Mutations in a nanobody against thioredoxin

Target, thioredoxin: MLLKTQSMPIEIVKIHSAEEFKQLKSDYSEKILIIDFWAVWCSPCMMFAPVFEKLQKELYKEFIFVKVNVDEVGAIAQEYRITGIPTTLFIKNDKVIHKVVGAVNEDHLRRVLEKLRSFT

Starting nanobody, numbered sequentially along the chain: QVQLQESGGGLVAAGGSLRLSCAASGNISSLPLGGWYRQAPGKERELVASILGKGLTDYADSVKGRFTISRDNAKNTVYLAMASLKPEDTAVYYCAAGSPKGDYITLVNEDSYAYWGQGTQVTVSS

Folding the sequences together gives this model.
């Protein structure tokens, strides 16, 4: 039995394997996972990263912020049929509950999170 | 300026396999978008497979499970492995590459392919 579901990560969770990702989803199945799909050659991903980091520092007690480098773990991107980046997926109970494509600004991401918070 | 050259085409019996190579004259790692298109006589050119970086791929429904796109930056080459070939796969196959820009970098926009090869013929006999 894994008991990590009551302790929220303080930092962004960086996924390096499909096995790590499966474990994370199991550990935090009842939480909203916010997953940033990115790659080092992706200029808009680099512009989005500070927005993602800022919100993680503010909201890590509510949400699990996750980064997946698609060149490192392409199998995860294929599982969710990611065909472009940056893409932000929102997962709860192993289901995608929302998807944001492209580099969005802070206000946009906050509005999405506020809406998802009211549905919990 | 990048020039792309396809190779590996030819005549093959139905059910056979071929591997197409697309060699670049420049550094292909600076072109994260790679793709293979094909055009049969009298038909419009269609996307067959695309790759962004190493980990994002997409395929036409007609080739899923049979074709695999891959990239080798050290060899400056994009590949298309074709298996279980059918007569309807007969076409000229074109390699393409690009460096898409904007807020969202995606696999499927033909306008994002800045560079195109001259094509290689694949003929699948029944």
């Amino acid at each position: 039995m894994l008991l990590k579901t009551q302790s929220m990560p303080i930092e962004i969770v960086k996924i390096h394997s499909a096995e790590e990702f499966k474990q994370l989803k199991s550990d935090y199945s009842e939480k909203i996972l916010i997953i940033d799909f990115w790659a080092v050659w992706c200029s808009p991903c680099m512009m989005f990263a500070p927005v993602f980091e800022k919100l993680q520092k503010e909201l890590y007690k509510e949400f699990i912020f996750v980064k997946v480098n698609v060149d490192e773990v392409g199998a995860i991107a294929q599982e969710y049929r990611i065909t472009g980046i940056p893409t932000t997926l929102f997962i709860k109970n192993d289901k995608v509950i929302h998807k944001v494509v492209g580099a969005v600004n802070e206000d946009h991401l906050r509005r999405v999170l506020e809406k998802l918070r009211s549905f919990t | 300026q990048v020039q792309l050259q396809e190779s590996g085409g030819g005549l093959v019996a139905a059910g056979g396999s071929l591997r197409l190579s697309c060699a670049a004259s420049g550094n292909i790692s600076s072109l994260p978008l790679g793709g293979w298109y094909r055009q049969a006589p009298g038909k419009e050119r269609e996307l067959v497979a695309s790759i962004l970086g190493k980990g994002l791929t997409d395929y036409a429904d007609s080739v899923k499970g049979r074709f695999t796109i891959s990239r080798d930056n050290a060899k400056n080459t994009v590949y298309l492995a074709m298996a279980s070939l059918k007569p309807e796969d007969t076409a000229v196959y074109y390699c393409a590459a690009g460096s898409p820009k904007g807020d969202y970098i995606t696999l499927v926009n033909e306008d994002s392919y800045a560079y195109w090869g001259q094509g290689t013929q694949v003929t699948v006999s029944s």

Every structure and every effect on binding here was computed by a prediction model rather than measured.

1. The modeled complex suggested that L to R at position 52 with K to E at position 54 greatly loosened binding relative to the starting nanobody. In CDR2, L52 had rested on target W41, and the K54 backbone had hydrogen-bonded to target D71. The mutant could not be placed reliably. Losing a hydrophobic partner for W41, or bringing an acid near D71, may have been responsible.

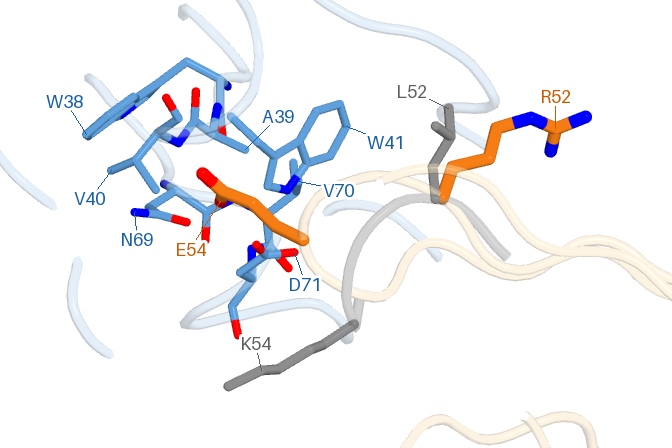
L to R at position 52 and K to E at position 54, overlaid on the earlier pose, with old side chains gray, new ones orange and target residues, including W41 and D71, blue. Throughout, dashed lines are the polar contacts of just the one model drawn; the description keeps to bonds found in a majority of the models.

2. The mutant with G to R at position 53, G to E at position 102 and L to K at position 107 seemed, as modeled, a much weaker binder than the running best. Binder G53 had only grazed target W41 and D71, and binder G102 target P44, while L107 had held target T83 through packing and a backbone hydrogen bond. No dependable pose emerged to show which new charge mattered.

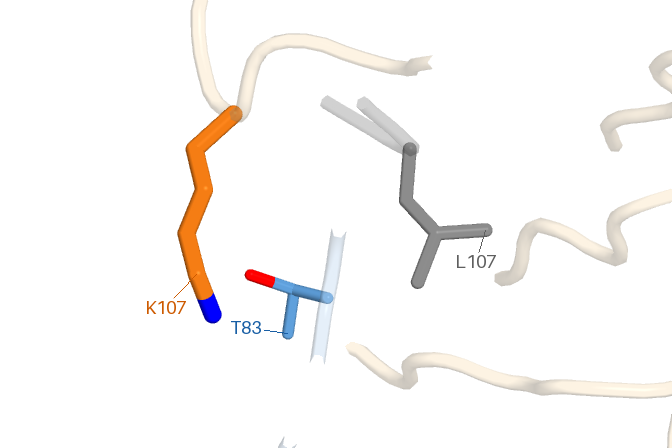
L to K at position 107, overlaid on the earlier pose beside target T83.

3. With G to Q at position 53, T to I at position 106 and L to R at position 107 engineered in, the nanobody was predicted to be a far looser partner. In CDR3, T106 and L107 had both hydrogen-bonded to the backbone of target T83. Removing a hydroxyl and adding a charge could have disturbed that pairing, although the mutant's placement was uncertain.

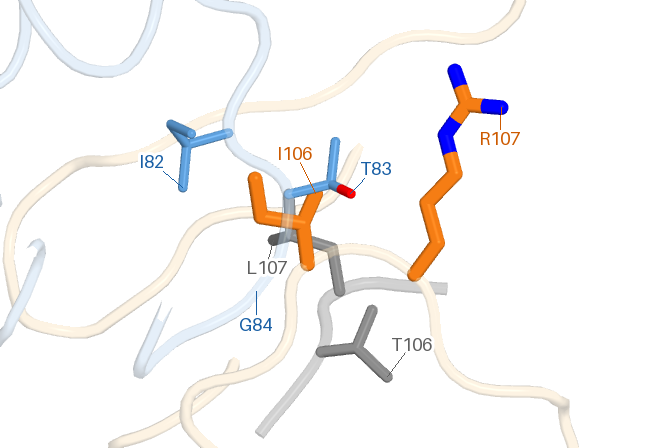
T to I at position 106 and L to R at position 107, overlaid on the earlier pose near target I82, T83 and G84.

4. G to Y at position 102 with L to T at position 107 was worth a look, because it severely impaired predicted binding. The model settled on no clear arrangement. Tyrosine may have restricted CDR3 where glycine had skirted target P44, and threonine offered less nonpolar surface than leucine for covering target T83.

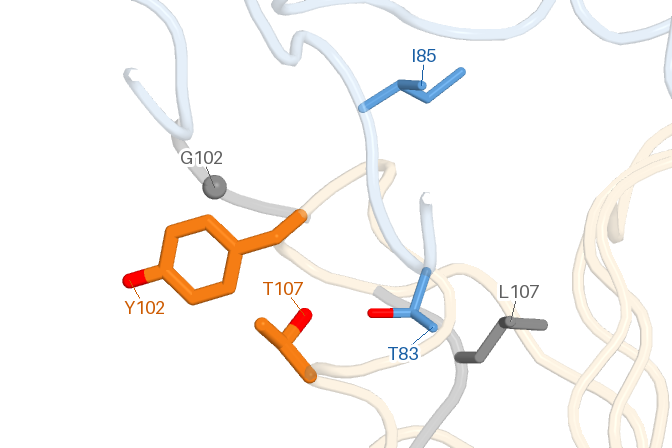
L to T at position 107 and G to Y at position 102, overlaid on the earlier pose with target T83 and I85.

5. Modeling suggested that P to V at position 32, with L to F at positions 52 and 56, loosened binding sharply. P32 in CDR1 and L52 had both leaned on target W41, while L56 had nestled among target V70, I82, G84 and I85. No trustworthy pose remained. Since all the replacements were hydrophobic, shape seemed a likelier problem than polarity.

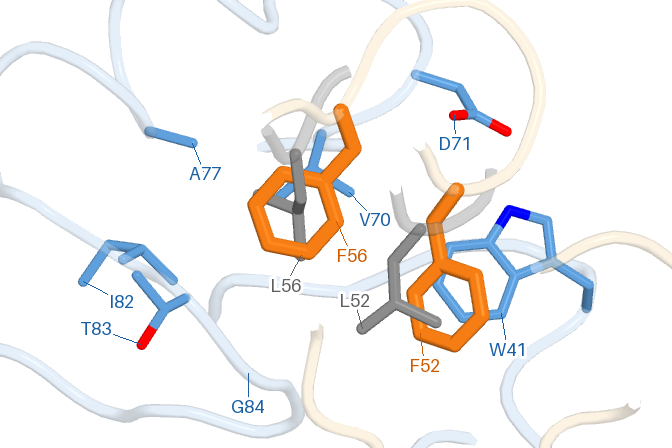
L to F at positions 52 and 56, with target W41, V70, I82 and G84.

6. The mutant carrying P to H at position 32 and D to N at position 103 seemed a stronger binder in the modeled complex, and became the running best. H32 lay against target W41, as proline had. N103 kept the backbone pairing with target A103, added another hydrogen bond to that backbone, and packed against target G102 and A103. A neutral amide can donate a hydrogen bond where a carboxylate cannot, which may have suited this loop, but neither mutation was tested alone.

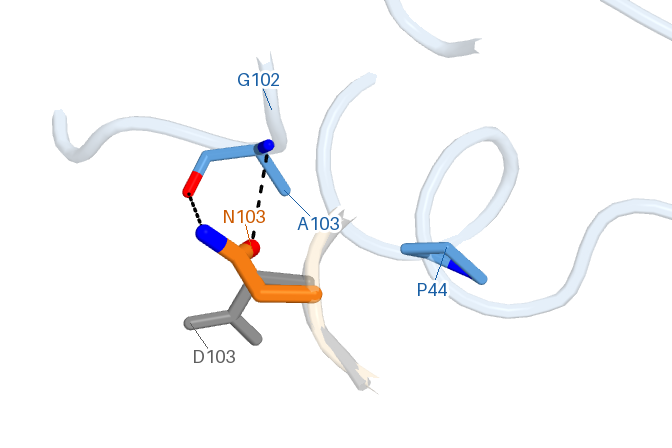
D to N at position 103, with target P44, G102 and A103.

7. Given G to F at position 53, L to V at position 56 and I to M at position 105, the nanobody was predicted to be a looser partner than the new running best. F53 reached target W41, V70 and I82, while V56 traded leucine's hydrophobic patch for target T83. M105 kept isoleucine's contacts and added target C42. Binder N73 gained a hydrogen bond to target D71, but the backbone bonds from K54 to target D71 and L107 to target T83 disappeared, perhaps outweighing the gains.

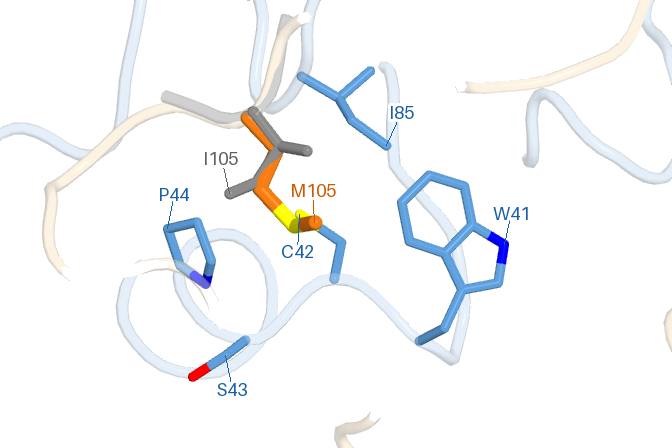
I to M at position 105, with target W41, C42, P44 and I85.

8. L to A at position 56 with Y to H at position 104 was of interest because it greatly impaired computed binding. Y104 had spread across target G84, I85, V101 and G102, next to the patch under L56. Shrinking both side chains plausibly left too little to bury there, though no reliable pose confirmed this.

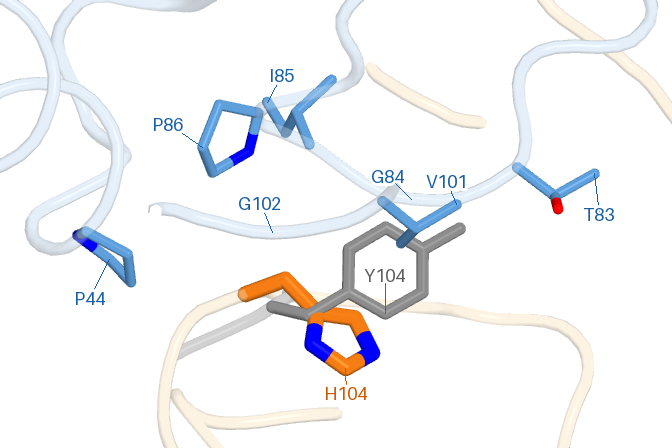
Y to H at position 104, with target G84, I85, V101 and G102.

9. The modeled complex indicated that L to I at positions 52 and 56, with G to D at position 102, loosened binding greatly. I52 retained target W41 and added I85, while I56 kept target V70 and I82 but exchanged G84 and I85 for A77. D102 only brushed target P44 and M47. Hydrogen bonds even appeared from H32 to target W41, and from G55 and T57 to target Q78. These contacts did not explain so large a loss.

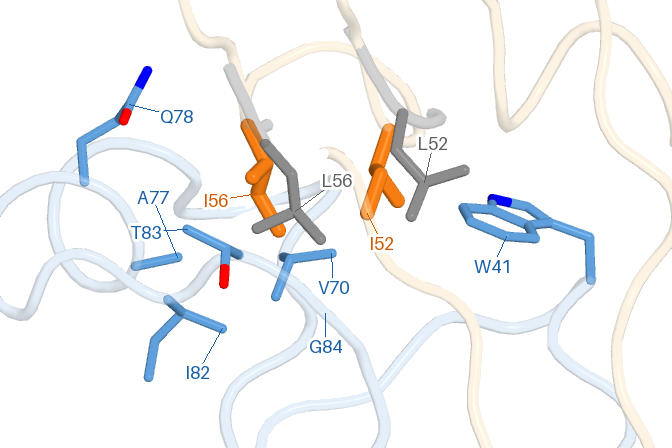
L to I at positions 52 and 56, with target W41, V70, A77 and I82.

10. The mutant combining Y to N at position 104, I to W at position 105 and T to H at position 106 appeared much weaker when modeled with the target. W105 covered target W41 through P44 and kept its backbone bond to I85, while H106 hydrogen-bonded to target T83. However, N104 gave up tyrosine's packing on target G84 and I85, and L56 also lost G84. Extra bulk nearby apparently could not replace that fit.

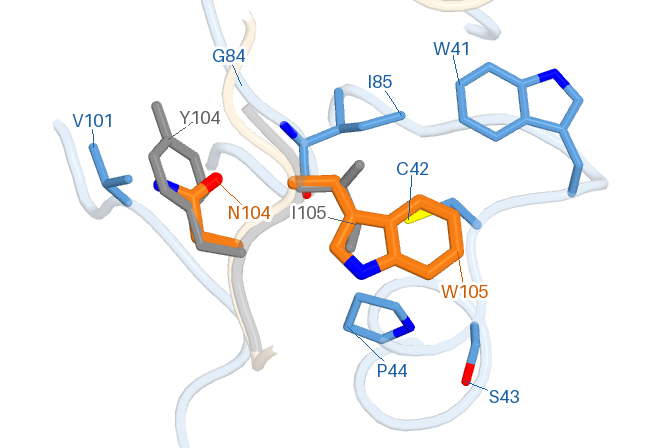
I to W at position 105 and Y to N at position 104, with target W41, P44, I85 and V101.

11. Once L to Y at position 56 and G to S at position 102 were introduced, the nanobody was expected to be a far looser partner. Its position on the target was unresolved. Tyrosine may have been too large or polar for leucine's site by target V70 and I82, and serine may have constrained the loop near target P44.

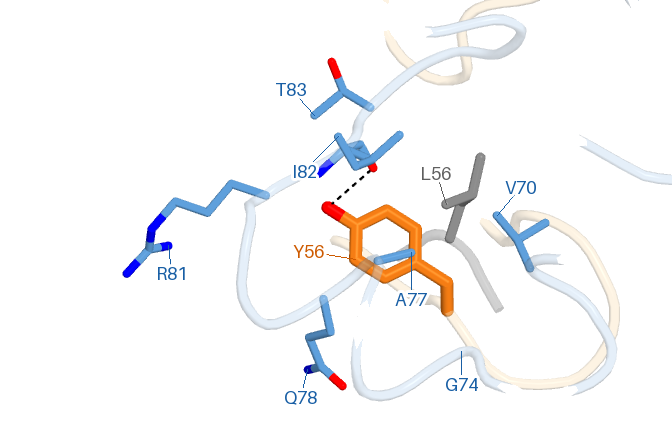
L to Y at position 56, with target V70, A77, Q78 and I82.

12. L to Q at position 52, G to R at position 102 and I to L at position 105 merited attention because together they badly impaired predicted binding. Q52 stayed on target W41 and hydrogen-bonded to the target's T83 backbone, while R102 found no lasting partner. L105 left target W41 and P44 for V101 and G102, losing its backbone bond to I85. The bonds from N103 to target A103 and T106 to target T83 also went, suggesting that CDR3 had slipped out of register.

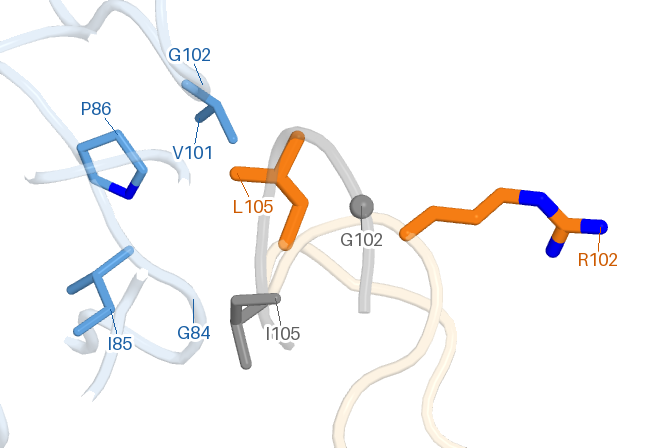
I to L at position 105 and G to R at position 102, with the old binder overlaid on the new pose near target I85, V101 and G102.

13. The model suggested that L to H at position 52, Y to D at position 104 and I to Y at position 105 loosened binding drastically. No convincing pose was found. L52 and I105 had both given target W41 aliphatic partners, and Y104 had covered target I85 and V101, so more polar replacements probably matched these surfaces poorly.

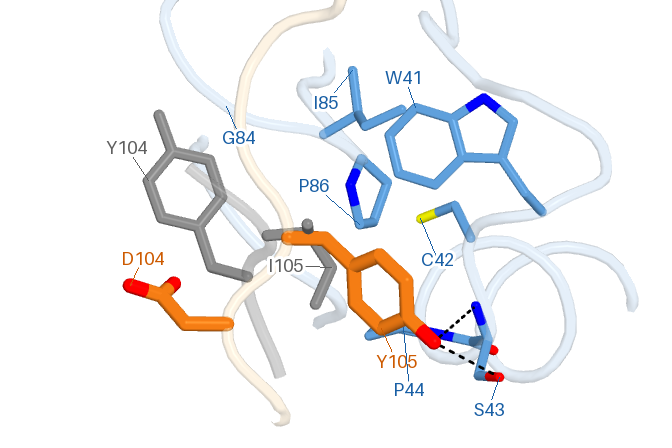
I to Y at position 105 and Y to D at position 104, with target W41, P44, G84 and I85.

14. The mutant with Y to D at position 104 and T to I at position 106 looked a far weaker binder in the prediction, with no well-defined placement. Aspartate would be costly to bury where the ring had met target I85 and V101. Isoleucine also lacked the hydroxyl that had presumably bonded to the backbone of target T83.

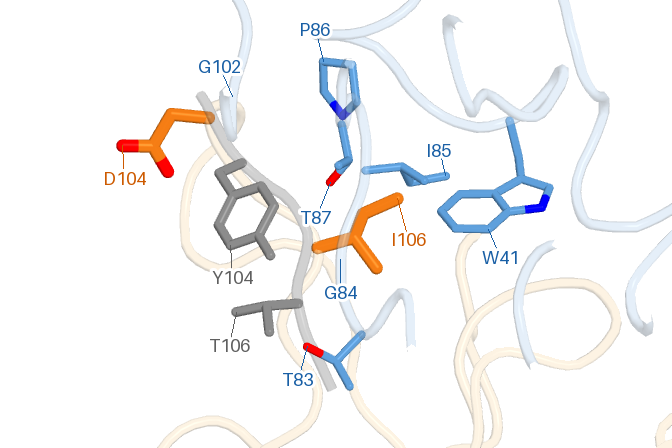
Y to D at position 104 and T to I at position 106, overlaid on the earlier pose near target T83, G84 and I85.

15. With L to N at position 56 and Y to F at position 104 built in, the nanobody was predicted to be a much looser partner, and its pose shifted. N56 left the hydrophobic patch to hydrogen-bond with target G74 and Q78 in a helix. F104 retained only target V101, and T106 lost its bond to target T83. New packing by L52, I105 and L107 apparently did not compensate.

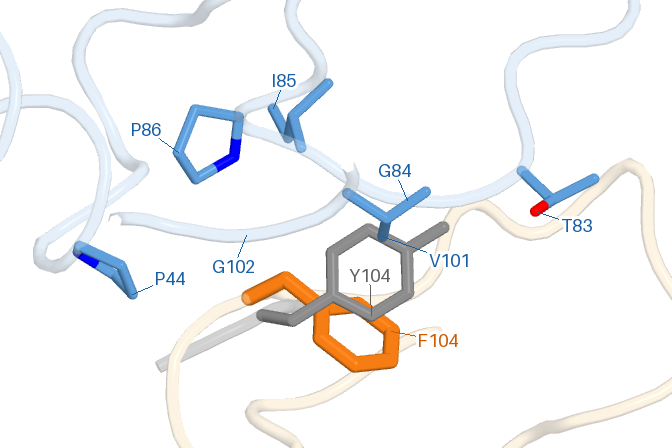
Y to F at position 104, with target G84, I85, V101 and G102.

16. G to V at position 53, L to F at position 56 and L to S at position 107 deserved a look, because they strongly impaired modeled binding. The geometry remained uncertain. Added bulk may have crowded CDR2 against target W41, D71 and I82, while serine would have offered target T83 less packing than leucine.

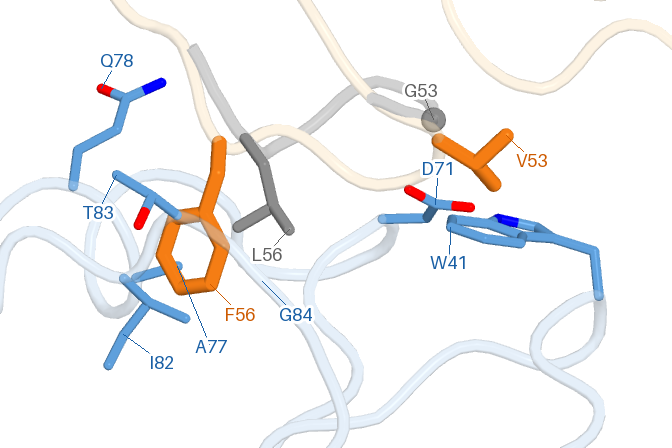
L to F at position 56 and G to V at position 53, overlaid on the earlier pose near target W41, D71 and I82.

17. The modeled complex suggested that G to L at position 55, P to M at position 100 and T to S at position 106 tightened binding over the running best, and all were kept. L55 packed against target D71 and G74, which glycine had merely skimmed. M100 reached target W41, whereas proline had made no stable contact, and S106 preserved the bond to the target's T83 backbone. L56 gained target A77 but lost G84 and I85, and I105 lost target W41. The new nonpolar packing probably outweighed these losses, though individual contributions could not be separated.

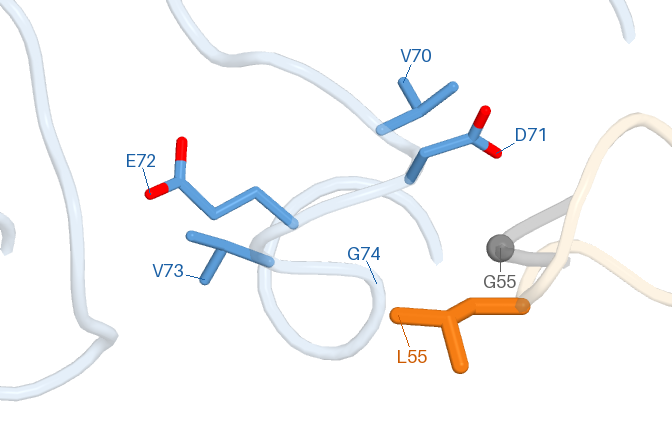
G to L at position 55, with target V70, D71 and G74.

The best design overall carried H32, L55, M100, N103 and S106, and was predicted to bind better than the start, through a confidently modeled interface.

Final nanobody: QVQLQESGGGLVAAGGSLRLSCAASGNISSLHLGGWYRQAPGKERELVASILGKLLTDYADSVKGRFTISRDNAKNTVYLAMASLKPEDTAVYYCAAGSMKGNYISLVNEDSYAYWGQGTQVTVSS

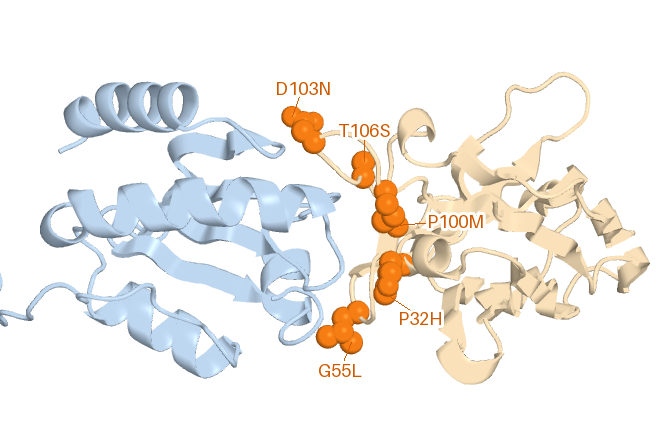
The whole final complex, with the target pale blue, the binder pale orange and side chains that differ from the start as orange spheres.

The predictions favored a CDR3 that paired its backbone with thioredoxin's loops: N103 with target A103, I105 with target I85, and L107 with target T83. Along that stretch they favored a neutral amide at 103, tyrosine at 104 across target G84, I85, V101 and G102, isoleucine at 105 against target C42 and P44, a small hydroxyl side chain at 106, and leucine at 107. Target W41 was best surrounded by binder H32, L52 and M100. In CDR2, the preferred arrangement had the K54 backbone bonded to target D71, with leucines at 55 and 56 against the target helix at G74 and A77.

The predictions disfavored mutants that replaced binder G53 or G102, or exchanged L52, L56, Y104, I105 or L107, even for close relatives. Because mutations always came in groups, these preferences were inferred from combinations. Extra contacts alone were not enough: predicted binding improved when packing was added around those residues and the CDR3 backbone pairing stayed intact.